User: My target is a DNA-binding PadR family transcriptional regulator from Actinomycetota: MRRQTYLILLALASGPLHGYGIVQRVGELSDGGVRIGAGTLYGALDRLAGDGLVEASGEEVVRGRNRRYYRLTGAGREAVAEETARLENLAAAARRLLGQARTEWGTA

The starting design is a 68-residue minibinder: DEEEEELSEEPEDFFFDYMDDLLRREAGRGLSREEIRREAYRDFKELFDSDNYELFERMFDRYMRRRR

Computed backbone of the complex, before any changes:
Amino acid sequence: MRRQTYLILLALASGPLHGYGIVQRVGELSDGGVRIGAGTLYGALDRLAGDGLVEASGEEVVRGRNRRYYRLTGAGREAVAEETARLENLAAAARRLLGQARTEWGTA
Amino acid sequence: DEEEEELSEEPEDFFFDYMDDLLRREAGRGLSREEIRREAYRDFKELFDSDNYELFERMFDRYMRRRR
């Protein structure tokens, strides 16, 4: 899964967000390393909705205008969980390899 | 020519949501309207991948008008 896609889905994991809220959350989750613009965001949301991973979650009136919210579907939650498990496995392998290197160095 | 009506309102609403956040973040700093405009245009260029100042100015002025 692409990093931007994963971060957009992950941003929605704790509840629905509106478009700018997703951009803010992606920035927070990536420590400022991923910054997506409006065009990229809505293109991704459209594709994710077509794939059944995200859907519209209602609207709110804010200062006389509609604010549209998005949420994960059940399939979206599964996709996040699968990618998270893959990343956990990679991190565990990395720690083992780095620990092995440190142990061999330390015992020499 | 209206193939985006399911998502047709996102750009302006996105900008207005950004502006709400900007004004909230900067409320305690005493920035002038001109200083806020400059910061907003800087972010607009990145958020919209655009340097169309006239479009930015119309949205910025529309936002400010609605708040008063």
């Amino acid at each position: 899964m692409r990093r931007q896609t994963y971060l957009i889905l992950l941003a929605l994991a704790s509840g629905p967000l509106h478009g700018y809220g997703i951009v803010q959350r992606v920035g927070e989750l990536s420590d400022g390393g991923v910054r997506i613009g409006a065009g990229t965001l809505y293109g991704a949301l459209d594709r994710l909705a077509g794939d059944g991973l995200v859907e519209a979650s209602g609207e709110e009136v804010v200062r006389g205008r509609n604010r549209r919210y998005y949420r994960l579907t059940g399939a979206g939650r599964e996709a996040v969980a699968e990618e998270t498990a893959r990343l956990e496995n990679l991190a565990a392998a990395a720690r083992r390899l780095l620990g092995q290197a440190r142990t061999e160095w330390g015992t020499a | 020519d209206e193939e985006e009506e399911e998502l047709s309102e996102e750009p302006e609403d996105f900008f207005f949501d950004y502006m709400d956040d900007l004004l909230r973040r900067e409320a305690g700093r005493g920035l002038s309207r001109e200083e806020i405009r400059r910061e907003a245009y800087r972010d607009f260029k990145e958020l919209f991948d655009s340097d169309n100042y006239e479009l930015f100015e119309r949205m910025f002025d529309r936002y400010m008008r609605r708040r008063r």

How does it sit on the target?

Model: Its first helix makes most of the contacts. Binder Phe14 rests in a patch of target Gly19, Tyr20, Val23, Ala38, Leu41 and Tyr42, while nearby acidic side chains pair with target Arg63, Arg65, Arg67 and Arg68. The second helix meets target Arg35 and Ala38, and the third reaches target Arg63. All structures and binding effects here are computed, not measured.

User: Binder Leu7, in a loop, has no stable contact, while Glu10 in the first helix touches target Tyr42 and pairs with target Arg68. With L7M and E10M, should we expect improvement?

Model: No, expect no meaningful change. Met7 stays free, and Met10 keeps the contact with target Tyr42 but loses the salt bridge, which therefore seems dispensable.

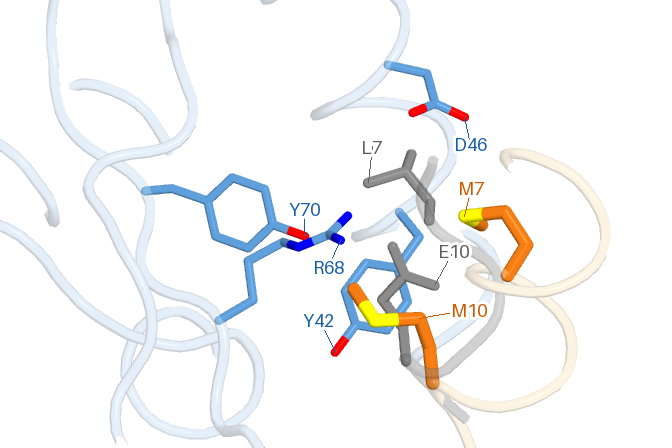
L7M and E10M with target Tyr42 and Arg68, showing old side chains in gray, new ones in orange and target residues in blue. Dashes in these pictures mark polar contacts in a single prediction; some don't hold up in repeat predictions, and the text doesn't count them.

User: Binder Tyr18 leans on target Tyr20, and Phe48, in the second helix, on target Ala38. True or false: with Y18I and F48M, predicted binding falls below the running best.

Model: False; it is predicted to bind about as well, so the starting design stays. Both replacements keep those contacts, suggesting that neither position needs an aromatic ring.

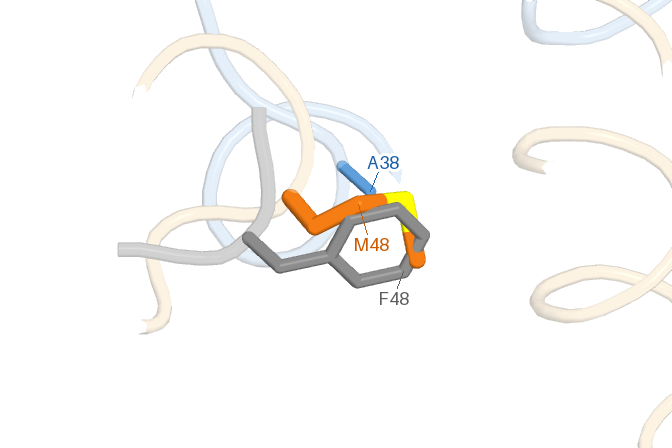
F48M beside target Ala38.

User: Binder Leu7 is free, and Phe14 fills the patch between target Tyr20 and Tyr42. Briefly: L7M with F14Y, and binding?

Model: Predicted to impair it. The mutant cannot be placed reliably on the target. Since L7M was tolerated earlier, the cost of burying tyrosine's hydroxyl is a plausible cause, though F14Y is not tested alone.

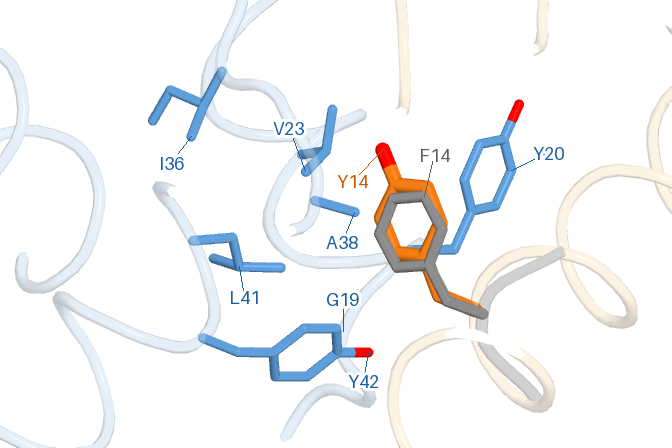
F14Y among target Tyr20, Val23, Leu41 and Tyr42.

User: Near Phe14 and its patch, binder Asp17 hydrogen-bonds to target His18 and pairs with target Arg65 and Arg67. Describe how the mutant with F14M and D17S binds compared with the running best.

Model: It is predicted to bind far more tightly and becomes the running best. Met14 covers the same patch except for target Leu41, while Ser17 touches target Tyr20 and hydrogen-bonds to target Arg67. Binder Pro11 now reaches target Tyr42 and Asp13 pairs with target Arg67, although Glu10 loses its salt bridge. A flexible methionine and a small serine may let the helix settle better, but their contributions cannot be separated.

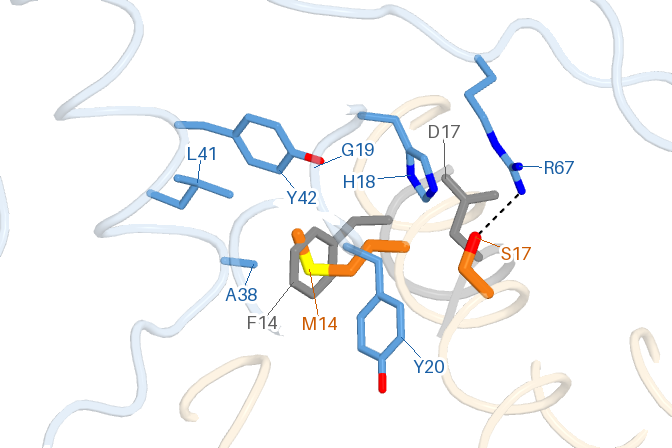
F14M and D17S with target His18, Tyr20, Tyr42 and Arg67.

User: In the second helix, Glu46 pairs with target Arg35, while Leu47 touches target Val23 and shares a backbone hydrogen bond with target Ala38. Do E46L and L47F reduce binding?

Model: Yes, the predicted reduction is large. Phe47 keeps both contacts, but Leu46 only grazes target Arg35, and binder Arg66 loses its hydrogen bond to target Arg63. The missing salt bridge, the bulkier ring or both could be responsible.

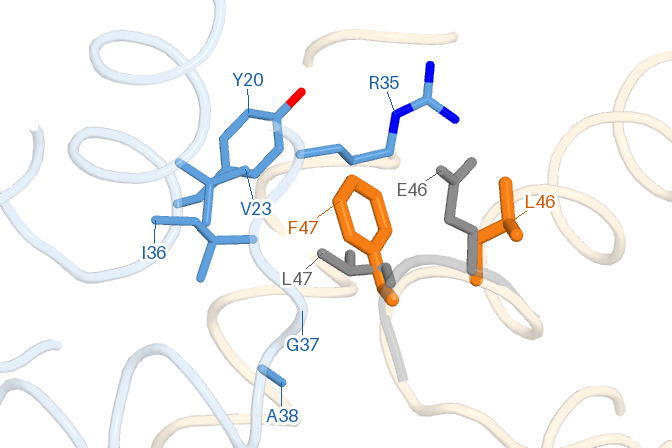
E46L and L47F near target Val23, Arg35 and Ala38.

User: Binder Phe16 lies against target Arg65, and Ser17 meets target Tyr20 and Arg67. If we introduce F16N and S17Q, should the binder improve?

Model: No, expect a decline. Asn16 makes little contact. Gln17 adds hydrogen bonds to target His18 and the backbone of target Tyr20, but binder Asp21 loses its own to target Tyr20 and Gln24. The longer side chain may gain contacts at its neighbor's expense.

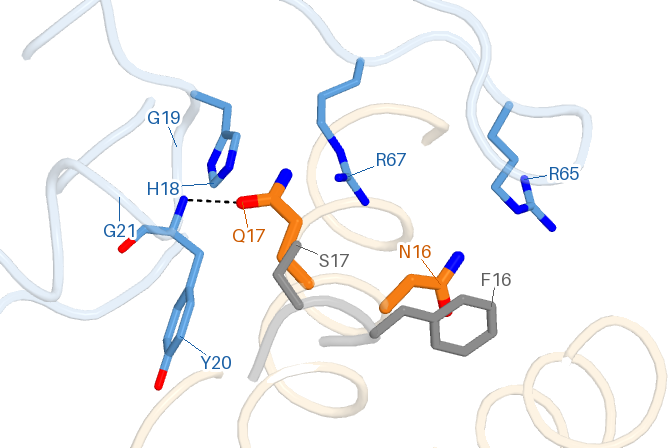
F16N and S17Q with target His18, Tyr20, Arg65 and Arg67.

User: Binder Glu46 and Leu47 still meet target Arg35, Val23 and Ala38. True or false: with E46G and L47A, the design is expected to bind less well.

Model: True, far less well in the prediction. The backbone bond to target Ala38 survives, but the salt bridge and the contact with target Val23 vanish. Side chains probably matter here, and glycine may also loosen the helix.

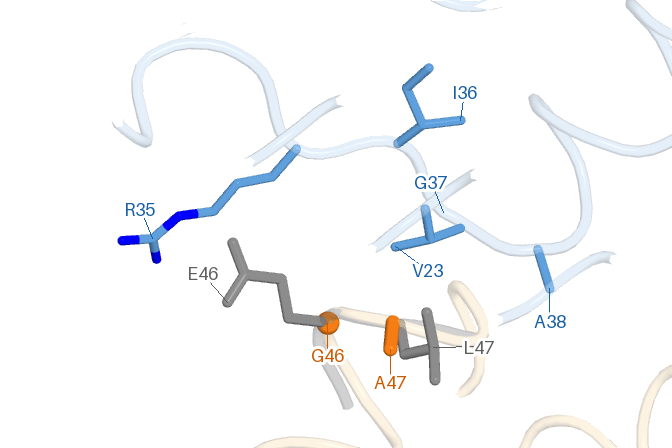
E46G and L47A near target Val23, Arg35 and Gly37.

User: Binder Asp13 pairs with target Arg67. Binder Arg66, in the third helix, hydrogen-bonds to the backbone of target Arg63 and sits near target Arg65. Briefly: D13E with R66E, and binding?

Model: Predicted to improve it, so both edits carry forward. Glu13 keeps its partner, and Glu66 trades the backbone bond for a salt bridge with target Arg65. Turning repulsion into attraction may help, as may glutamate's greater reach and helix preference at position 13.

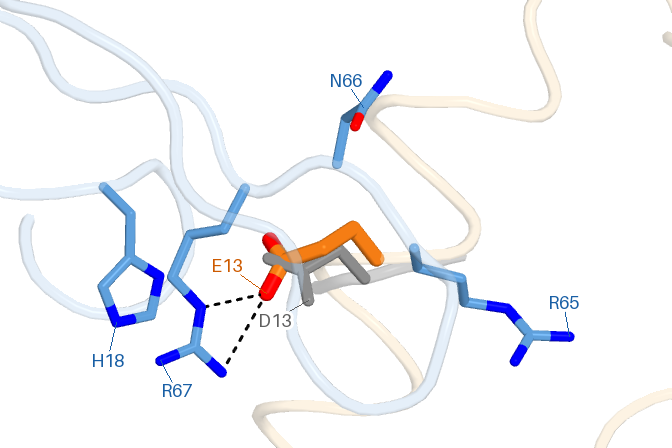
D13E near target Arg65 and Arg67.

User: Binder Glu10 now touches target Tyr42 and Arg68 and hydrogen-bonds to target Tyr70, while Pro11 just brushes target Tyr42. How does the mutant with E10L and P11Q compare with the running best?

Model: It is predicted to bind more tightly and takes over. Leu10 loses the bond to target Tyr70 but keeps the other contacts, and its backbone hydrogen-bonds to target Tyr42, which Gln11 also presses against. A closer fit around that tyrosine may explain the gain; simply making position 10 nonpolar did not help earlier.

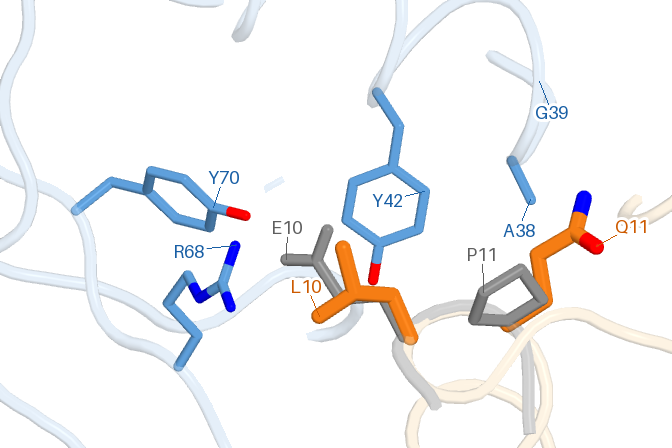
E10L and P11Q with target Tyr42, Arg68 and Tyr70.

User: Binder Glu13 pairs with target Arg67, and Leu47 sits against target Val23 and Ala38. Do E13Q and L47W reduce binding?

Model: Yes, predicted binding drops sharply, and no dependable arrangement of the complex emerges. Glutamine removes a charge and tryptophan may be too large, but there are no contacts to distinguish these explanations.

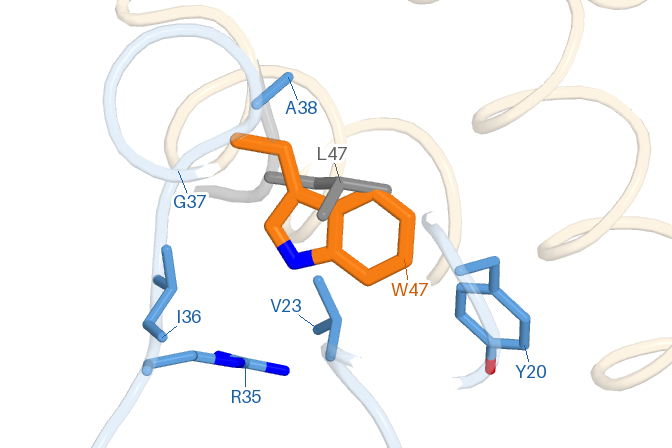
L47W near target Tyr20, Val23 and Ala38.

User: Binder Glu12 and Phe16 both touch target Arg65, the glutamate forming a salt bridge. Should we expect E12A and F16G to improve the binder?

Model: No, expect little change, and the running best stands. Ala12 still touches target Arg65, though both it and binder Glu66 now lack a salt bridge there. New contacts may compensate, including a hydrogen bond from the Gly16 backbone to target Arg63.

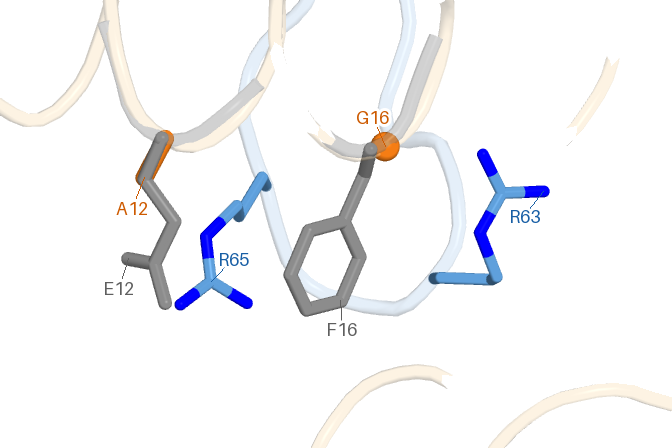
E12A and F16G beside target Arg63 and Arg65.

User: Binder Gln11 rests on target Tyr42, and Glu13 pairs with target Arg67. True or false: with Q11V and E13P, predicted binding falls short of the running best.

Model: True, it is predicted to be much weaker. Val11 makes no lasting contact, and Pro13 touches target Arg65 with no salt bridge. Binder Leu10 loses its backbone bond, and Met14 leaves target Val23. Proline may distort the helix, although either edit could contribute.

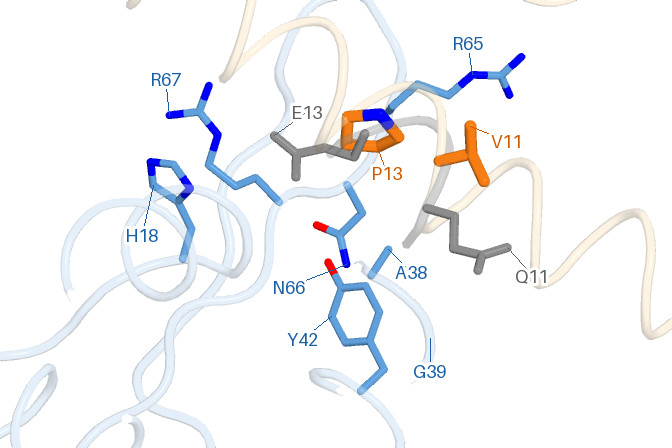
Q11V and E13P with target Tyr42, Arg65 and Arg67.

User: In the binder's third helix, Met59 has no stable target contact and Arg62 lies near the similarly charged target Arg65. Briefly: M59F with R62E, and binding?

Model: Expected to impair it. Glu62 gains a salt bridge with target Arg65, and binder Glu6 and Leu7 gain contacts too, so the interface does not explain the decline. Phe59 might disturb the binder's own fold.

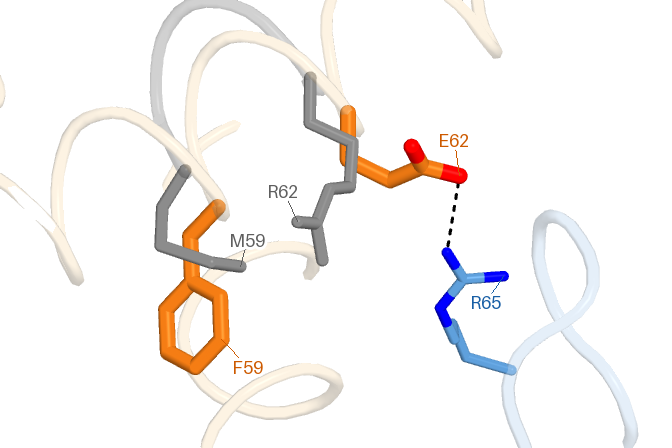
M59F and R62E with target Arg65.

User: Binder Met14 occupies the central patch, sharing target Val23 and Ala38 with Leu47. Describe how the mutant with M14Q and L47Y binds.

Model: It is predicted to bind far more weakly than the running best, and its position on the target is uncertain. Both edits bring polar groups to a largely nonpolar surface, which may be costly, and tyrosine adds bulk.

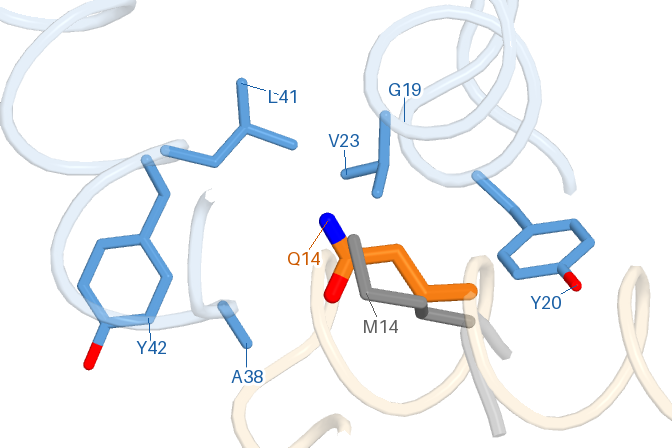
M14Q among target Tyr20, Val23, Ala38 and Tyr42.

User: Binder Glu12 pairs with target Arg65, while Glu57 in the third helix has no regular target partner. Do E12A and E57L reduce binding?

Model: No, predicted binding holds, though neither edit is kept. Ala12 hardly reaches target Arg65, and Leu57 stays off the interface. Again, the salt bridge from position 12 appears optional.

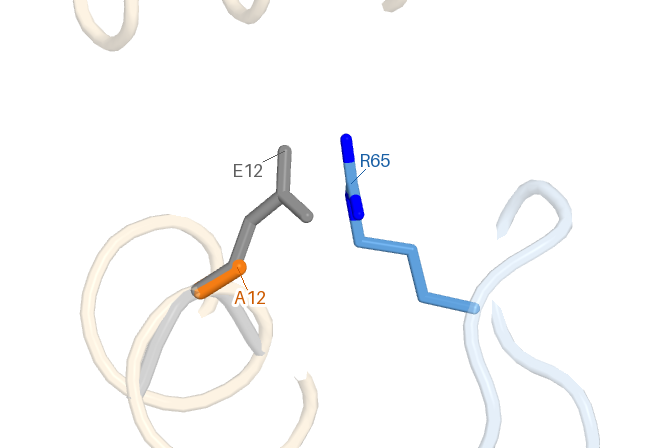
E12A beside target Arg65.

User: Binder Met14 touches target Gly19, Tyr20, Val23, Ala38 and Tyr42, and Phe16 touches target Arg65. Should we expect improvement from M14I and F16Y?

Model: No, expect a steep decline. Tyr16 adds a hydrogen bond to target Arg65, but Ile14 misses target Val23, and binder Gln11 and Glu12 lose close contacts. Branched isoleucine may fit less well than methionine, though the tyrosine could share the blame.

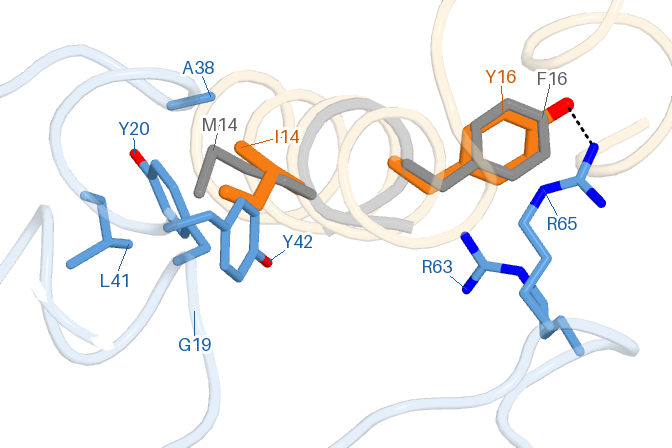
M14I and F16Y with target Tyr20, Tyr42 and Arg65.

User: Which design is best overall?

Model: The one carrying E10L, P11Q, D13E, F14M, D17S and R66E, which is predicted to bind far better than the start, with a confidently modelled interface: DEEEEELSELQEEMFFSYMDDLLRREAGRGLSREEIRREAYRDFKELFDSDNYELFERMFDRYMRERR

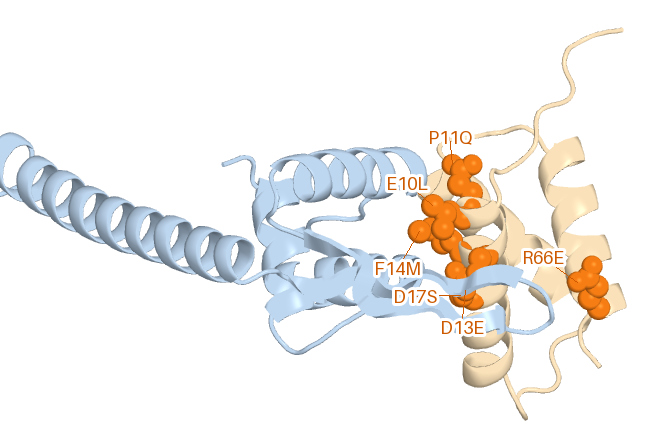
The whole final complex, with the target pale blue, the binder pale orange and side chains that differ from the start as orange spheres.

User: What does this target want from a binder?

Model: The predictions favor a helix laid across target Tyr20 and Tyr42, with flexible, nonpolar Met14 at its center, small Ser17 alongside, and Leu10 and Gln11 against target Tyr42. They also favor acidic Glu13, Glu46 and Glu66 facing target Arg67, Arg35 and Arg65 respectively, and medium-sized, nonpolar Leu47 against target Val23. Binder positions 12, 18 and 48 look more tolerant.

They disfavor mutants with polar groups or isoleucine at binder position 14, glutamine at 17, aromatics or alanine at 47, or no negative charge at 13 or 46. Because the edits come in pairs, these individual preferences remain inferences. An extra hydrogen bond or salt bridge does not ensure better predicted binding, so judge each alongside the fit of the whole interface.